# Designing a minibinder against a Sulfuricella thioredoxin family protein

The target was a thioredoxin family protein from Sulfuricella sp.

Target sequence: MPFHLQVISQQPPGGRCTLYARYAAELSSCFGAALDIVYTDCRDAHGAGFPSLLLNGMALQPGDGVILSPHDLVTALAGFNPAPDLLQRLQTIEDKLLQEA

Starting binder sequence: MSKLIKKLLEALAKKIEESGEDEKIAEKFEELAKNAKKMSDEEILRMIKKMFIALEFHNVKDLLN

Modelled complex:
Amino acid sequence: MPFHLQVISQQPPGGRCTLYARYAAELSSCFGAALDIVYTDCRDAHGAGFPSLLLNGMALQPGDGVILSPHDLVTALAGFNPAPDLLQRLQTIEDKLLQEA
Amino acid sequence: MSKLIKKLLEALAKKIEESGEDEKIAEKFEELAKNAKKMSDEEILRMIKKMFIALEFHNVKDLLN
């Protein structure tokens, strides 16, 4: 099931941009999905939020309205036959970044 | 609640007010402040870090300088 991931990020990336890029890299590795990171200084020029993580051109929306979570990502990818450990892998990404924070 | 956490909550509140654009982050901060007395210091710090990351900070240390 091929899909494309895109991260819309400021340059230089802040913490949320960095988190989304790390999530996207893990997802690209797990699914063999294409990944493109677009750097821009035009906040929300596309009207889908900023920074954003796009799945096949559709911006994923955080459940809490603030920041995408591992649960949000697993929910969005449920139709792409995710491995049983995907949630744990994404939680590890979040935990590691928060430990560095 | 530790001295560091109090300082970080004050810094977070200031940054949220300065952002002015994100009503959802402000709402989440108010929820954190309301629930903080029922949370461990570790849980509070994790939530503070999530909100700082959401505001594009890399770590809480950068905000205390």
């Amino acid at each position: 099931m091929p899909f494309h991931l895109q991260v819309i990020s400021q340059q230089p990336p802040g913490g949320r941009c960095t988190l989304y890029a790390r999530y996207a890299a893990e997802l690209s590795s797990c699914f063999g999905a294409a990944l493109d990171i677009v750097y821009t200084d035009c906040r929300d020029a596309h009207g889908a939020g900023f920074p954003s993580l796009l799945l096949n051109g559709m911006a994923l929306q955080p459940g809490d309205g603030v920041i995408l979570s591992p649960h949000d990502l697993v929910t969005a990818l449920a139709g792409f036959n995710p491995a049983p450990d995907l949630l744990q892998r994404l939680q590890t990404i979040e935990d590691k970044l928060l430990q560095e924070a | 609640m530790s001295k560091l956490i109090k300082k970080l909550l004050e810094a977070l509140a200031k940054k949220i007010e300065e952002s002015g654009e994100d009503e959802k982050i402000a709402e989440k901060f108010e929820e954190l402040a309301k629930n903080a007395k029922k949370m461990s210091d570790e849980e509070i710090l994790r939530m503070i870090k999530k909100m700082f990351i959401a505001l594009e900070f890399h770590n809480v240390k950068d905000l205390l300088n």

Every structure and binding effect described here was predicted by computer, and none was measured.

## The binder's third helix

Trial 1 made the substitution I53F in the starting design, the initial template, and predicted affinity was lower. Binder Ile53 had rested against target Gly15, Leu97 and Ala101. Phenylalanine also reached target Leu19 and Leu98, but binder Lys49, Glu56 and His58 lost hydrogen bonds to the target backbone. The ring probably made room for itself at its neighbours' expense.

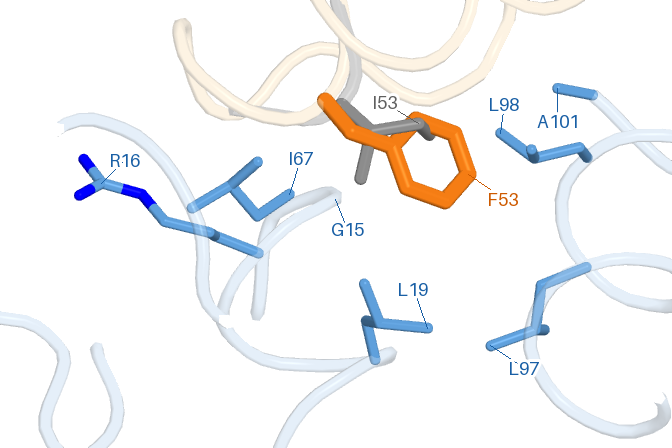
I53F, with the old side chain in gray, the new one in orange and target residues, including Gly15, Leu19, Leu97 and Leu98, in blue. Throughout, dashed lines are the polar contacts of just the one model drawn; a bond that most other predictions lack is treated as absent in the text.

Trial 2, K50L, was predicted to boost binding. Binder Lys50 had formed a salt bridge with target Glu94 and leaned on Leu98. Leucine gave up the bridge but touched both Ile67 and Leu98 of the target, while binder Lys28 gained a salt bridge to target Asp64. Covering nonpolar surface may have been worth more here than the original charge pair. This variant became the template.

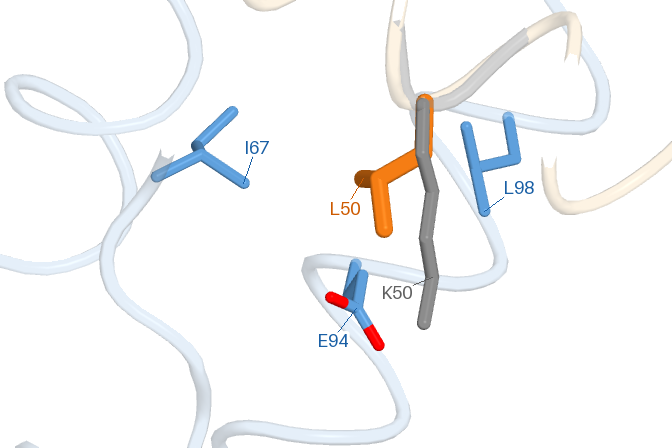
K50L beside target Ile67, Glu94 and Leu98.

In trial 3, A54D had a strongly negative predicted effect. Binder Ala54 had sat against target Ile67, and the variant could not be placed reliably on the target. A likely cause is that aspartate, larger and charged, would have to shed water to lie against a hydrophobic side chain.

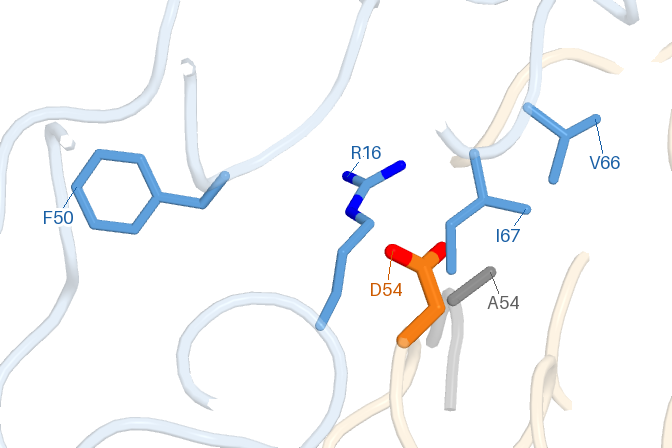
A54D laid onto the template's pose, near target Arg16, Phe50, Val66 and Ile67.

Trial 4 introduced L50P, and the modelled interaction got much weaker. Where binder Leu50 had met target Ile67 and Leu98, the proline variant gave no trustworthy binding arrangement. Proline lacks the backbone NH needed for helical hydrogen bonding, so it may have distorted the third helix.

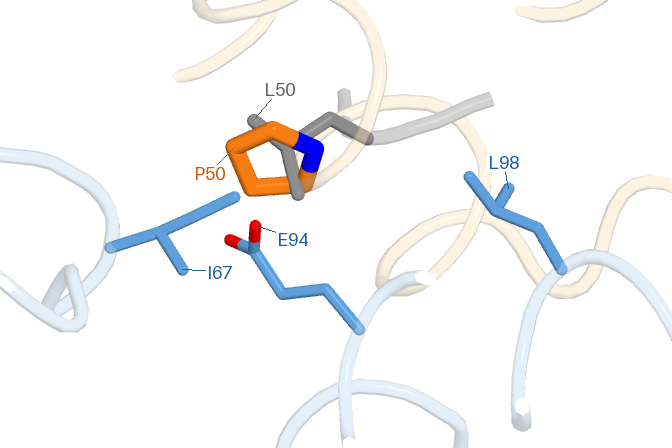
L50P with target Ile67, Glu94 and Leu98.

Trial 5 repeated I53F, now on the template carrying K50L, and it was again predicted to diminish binding. The ring added contacts with target Leu98 and Ala101, but the backbone hydrogen bond between binder Glu56 and target Gly15 disappeared once more. That recurrence suggests that bulk at position 53 disturbed the loop just after the helix.

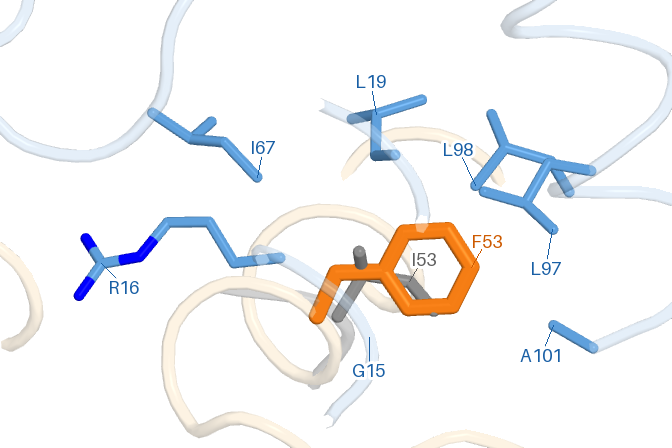
I53F among target Gly15, Arg16, Leu97, Leu98 and Ala101.

## The loop after the third helix and its flanks

With V60W in trial 6, predicted affinity was far lower. Binder Val60, in the fourth helix, had only grazed target Ala101. Tryptophan lay against that residue and hydrogen-bonded to its backbone. However, binder Lys49 lost its hold on the same alanine, and binder Glu56 lost its bond to target Gly14, though it gained a salt bridge to target Arg16. The large indole seems to have displaced interactions more useful than those it created.

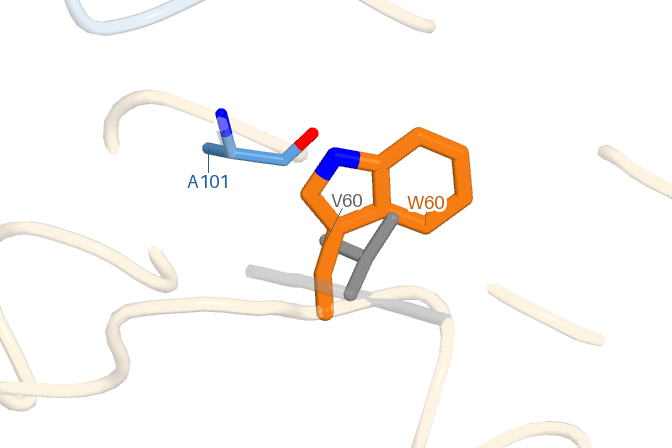
V60W next to target Ala101.

Trial 7 made H58K, and the predicted effect was positive. At this binder loop position, histidine and lysine both hydrogen-bonded to the backbone of target Pro13 and touched Gly14, so the contacts did not explain the gain. H58K joined K50L in the template.

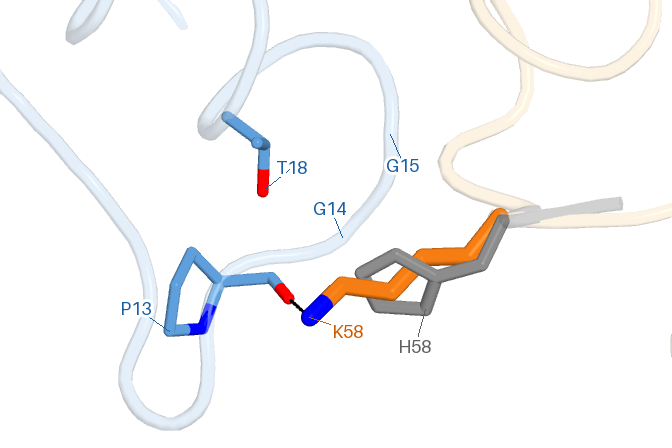
H58K beside target Pro13, Gly14, Gly15 and Thr18.

Trial 8, E56G, was predicted to diminish binding sharply. The side chain of binder Glu56 had hydrogen-bonded to the backbone of target Gly14, Gly15, Arg16 and Cys17, where a target helix begins. Such sites expose NH groups and carry a partial positive charge, which suits a carboxylate. Glycine kept only the backbone-to-backbone bond with target Gly15, and a new salt bridge from binder Glu21 to target Arg43 apparently could not compensate.

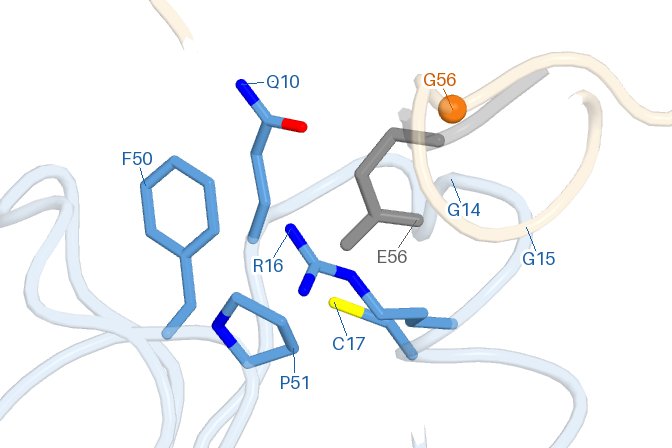
E56G with target Gln10, Gly14, Gly15, Arg16 and Cys17.

In trial 9, F52M made the modelled interaction stronger. Both side chains touched target Ala101 from the binder's third helix, and the neighbouring binder Ile53 gained a contact with target Arg16. Flexible methionine may have let the helix settle more closely than the rigid ring had allowed. The template now carried K50L, F52M and H58K.

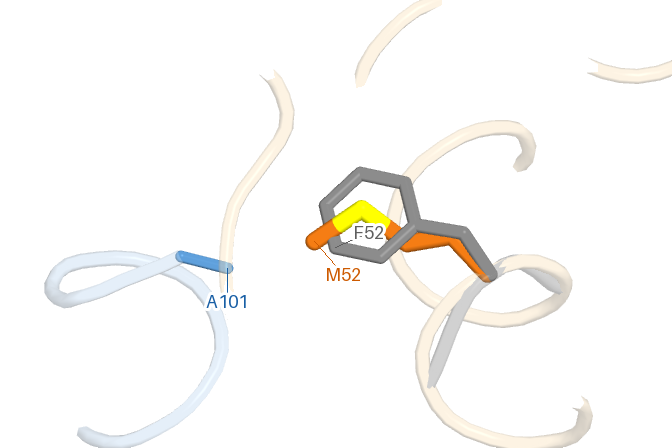
F52M next to target Ala101.

Trial 10 tested I53Y, and predicted affinity was lower. Tyrosine reached target Leu19, Leu98 and Ala101 and hydrogen-bonded to the backbone of Leu97, but binder Ala54 came away from target Ile67. As with phenylalanine, an aromatic ring here gained contacts while a neighbour lost out, which points to crowding.

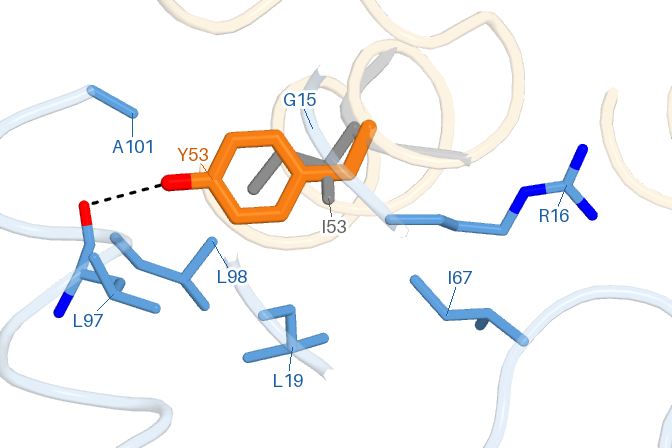
I53Y among target Leu19, Ile67, Leu97, Leu98 and Ala101.

For E56K, in trial 11, the predicted effect was severely negative. In the template, binder Glu56 bonded to target Gln10 as well as the backbone from Gly14 to Cys17. With lysine, no dependable model of the complex emerged. Its positively charged amine cannot accept hydrogen bonds from backbone NH groups and was presumably a poor match for the start of the target helix.

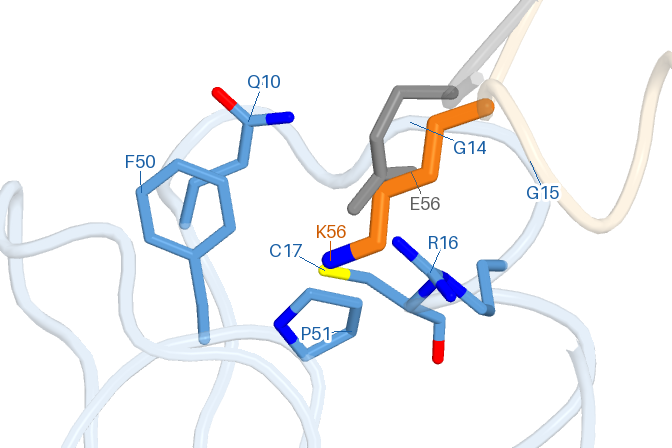
E56K superimposed on the template's pose, with target Gln10 and Gly14 through Cys17.

## The edges of the interface

Trial 12 introduced E21Y, and predicted affinity was essentially unchanged. Glu21, in a binder loop, had formed a salt bridge with target Arg43, whereas tyrosine made no lasting contact with the target. The bridge therefore seemed to contribute little, as is common for charge pairs exposed to water. The template kept Glu21.

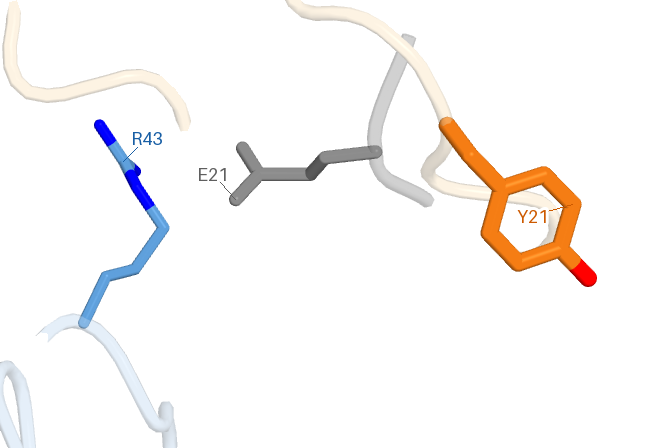
E21Y with target Arg43.

Trial 13 made N59R, and the modelled interaction got far weaker. In this binder loop position, both side chains merely brushed target Glu100 and Ala101. Elsewhere, binder Lys49 lost its hydrogen bond to target Ala101, binder Met52 parted from that residue, and binder Ala54 left target Ile67, although binder Ile53 and Glu56 gained contacts. Arginine may have shifted how the binder sat, but its own contacts did not show why.

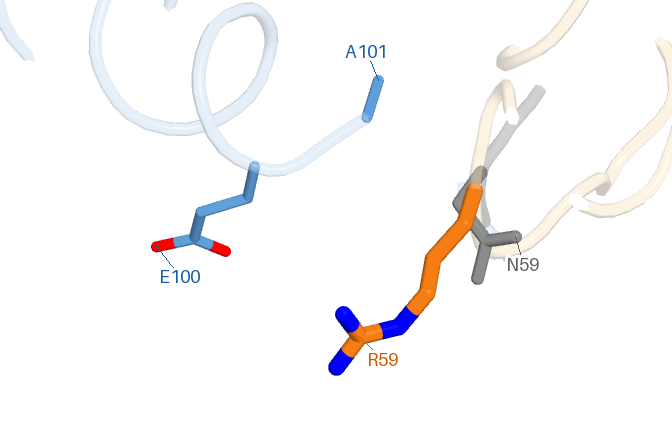
N59R near target Glu100 and Ala101.

## Around the target's Gly15 and Leu98

Trial 14, E56N, was predicted to diminish binding. Asparagine preserved the hydrogen bonds to target Gln10 and the backbone of Gly15, Arg16 and Cys17, but lost the one to Gly14. Binder Phe57 added a backbone bond to target Gly15. A shorter, neutral amide can do part of a carboxylate's job, which may be why the penalty was milder than with glycine or lysine.

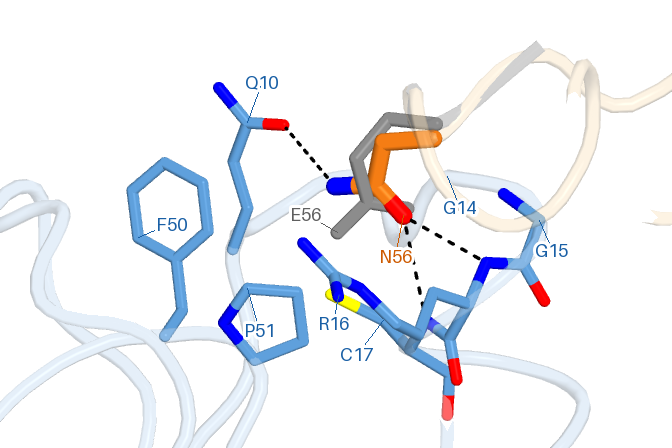
E56N beside target Gln10, Gly14, Gly15, Arg16 and Cys17.

In trial 15, I53V had a roughly neutral predicted effect. Like isoleucine, valine nestled against target Gly15, Arg16 and Leu97 and kept the backbone hydrogen bond with Arg16. Together with the aromatic variants, this suggests that a compact, branched side chain was enough for the site. Ile53 stayed in the template.

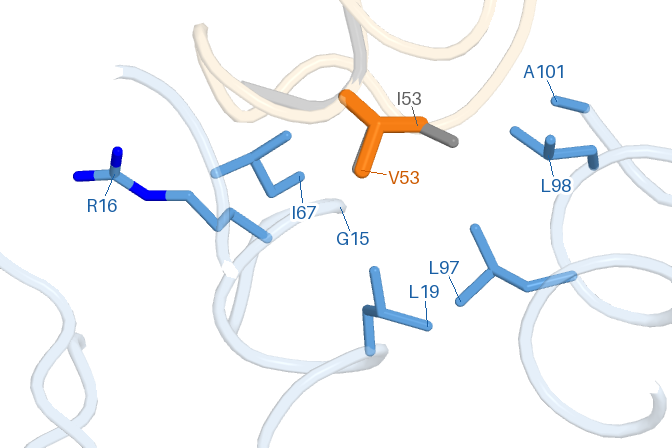
I53V among target Gly15, Arg16 and Leu97.

With E56H in trial 16, predicted affinity was much lower. Histidine touched and hydrogen-bonded to target Arg16 and kept the backbone-to-backbone bond with Gly15, but the side-chain bonds to target Gln10 and the Gly14 to Cys17 backbone vanished. The ring probably had neither the shape nor the charge to engage those groups together.

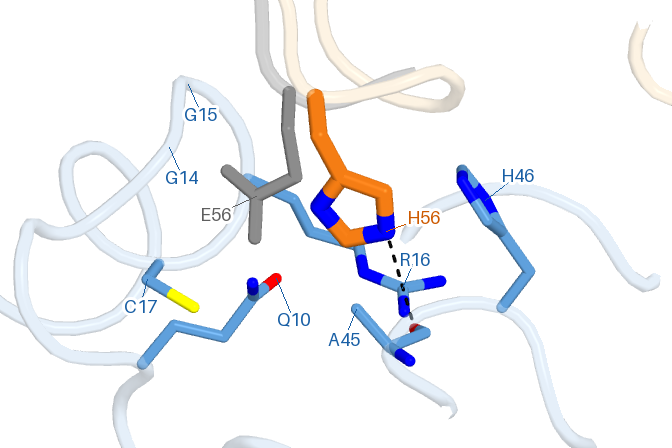
E56H with target Gln10, Gly14 through Cys17, Ala45 and His46.

Trial 17 tested L50Y, and the modelled interaction got weaker. In this template, binder Leu50 lay against target Glu94 and Leu98. Tyrosine instead met target Val66 and Ile67 and hydrogen-bonded to Asp64. Leaving the target helix for that loop appears to have been a poor exchange, and the template kept leucine.

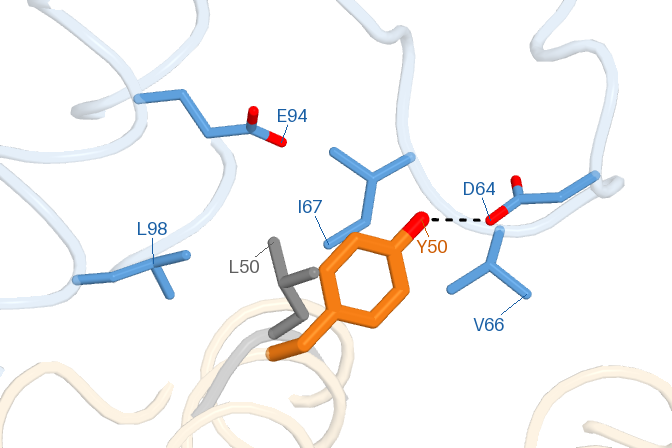
L50Y with target Asp64, Val66, Ile67, Glu94 and Leu98.

## The interface as a whole

The best design carried K50L, F52M and H58K, and its predicted affinity was far higher than that of the starting binder. Its interface was modelled with confidence.

Final binder sequence: MSKLIKKLLEALAKKIEESGEDEKIAEKFEELAKNAKKMSDEEILRMIKLMMIALEFKNVKDLLN

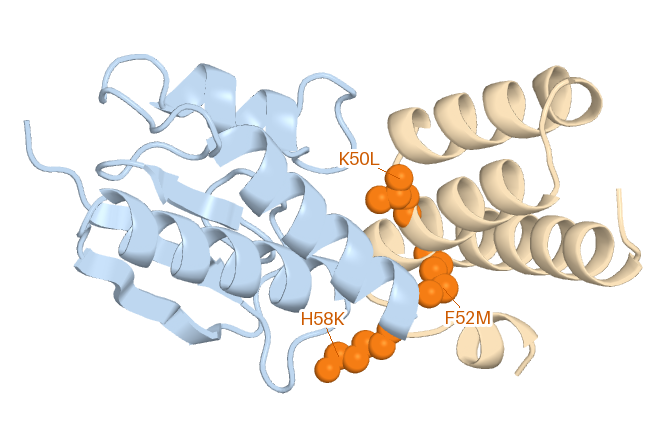
The final complex, with the target in pale blue, the binder in pale orange and the side chains changed by K50L, F52M and H58K as orange spheres.

Above all, the predictions favored glutamate at binder position 56, capping the target backbone from Gly14 to Cys17. Along the third helix they favored modestly sized nonpolar side chains: leucine at 50 against target Leu98, methionine at 52 against target Ala101, isoleucine or valine at 53 between target Gly15 and Leu97, and alanine at 54 against target Ile67. Lysine was preferred to histidine at binder position 58.

Binder Arg46 paired with target Glu94 and Asp95, binder Lys49 bonded to the backbone of target Leu98 and Ala101, and the binder's second helix rested on target Gly65 and Val66. Those positions were never varied, so their preferences remain untested.

The predictions argued against aromatic rings at binder position 53, proline or tyrosine at 50, aspartate at 54 and removal of the carboxylate at 56. They also disfavored arginine at 59 and tryptophan at 60. An added contact was no guarantee of higher predicted affinity, and the models favored side chains that fitted while leaving their neighbours' hydrogen bonds and packing in place.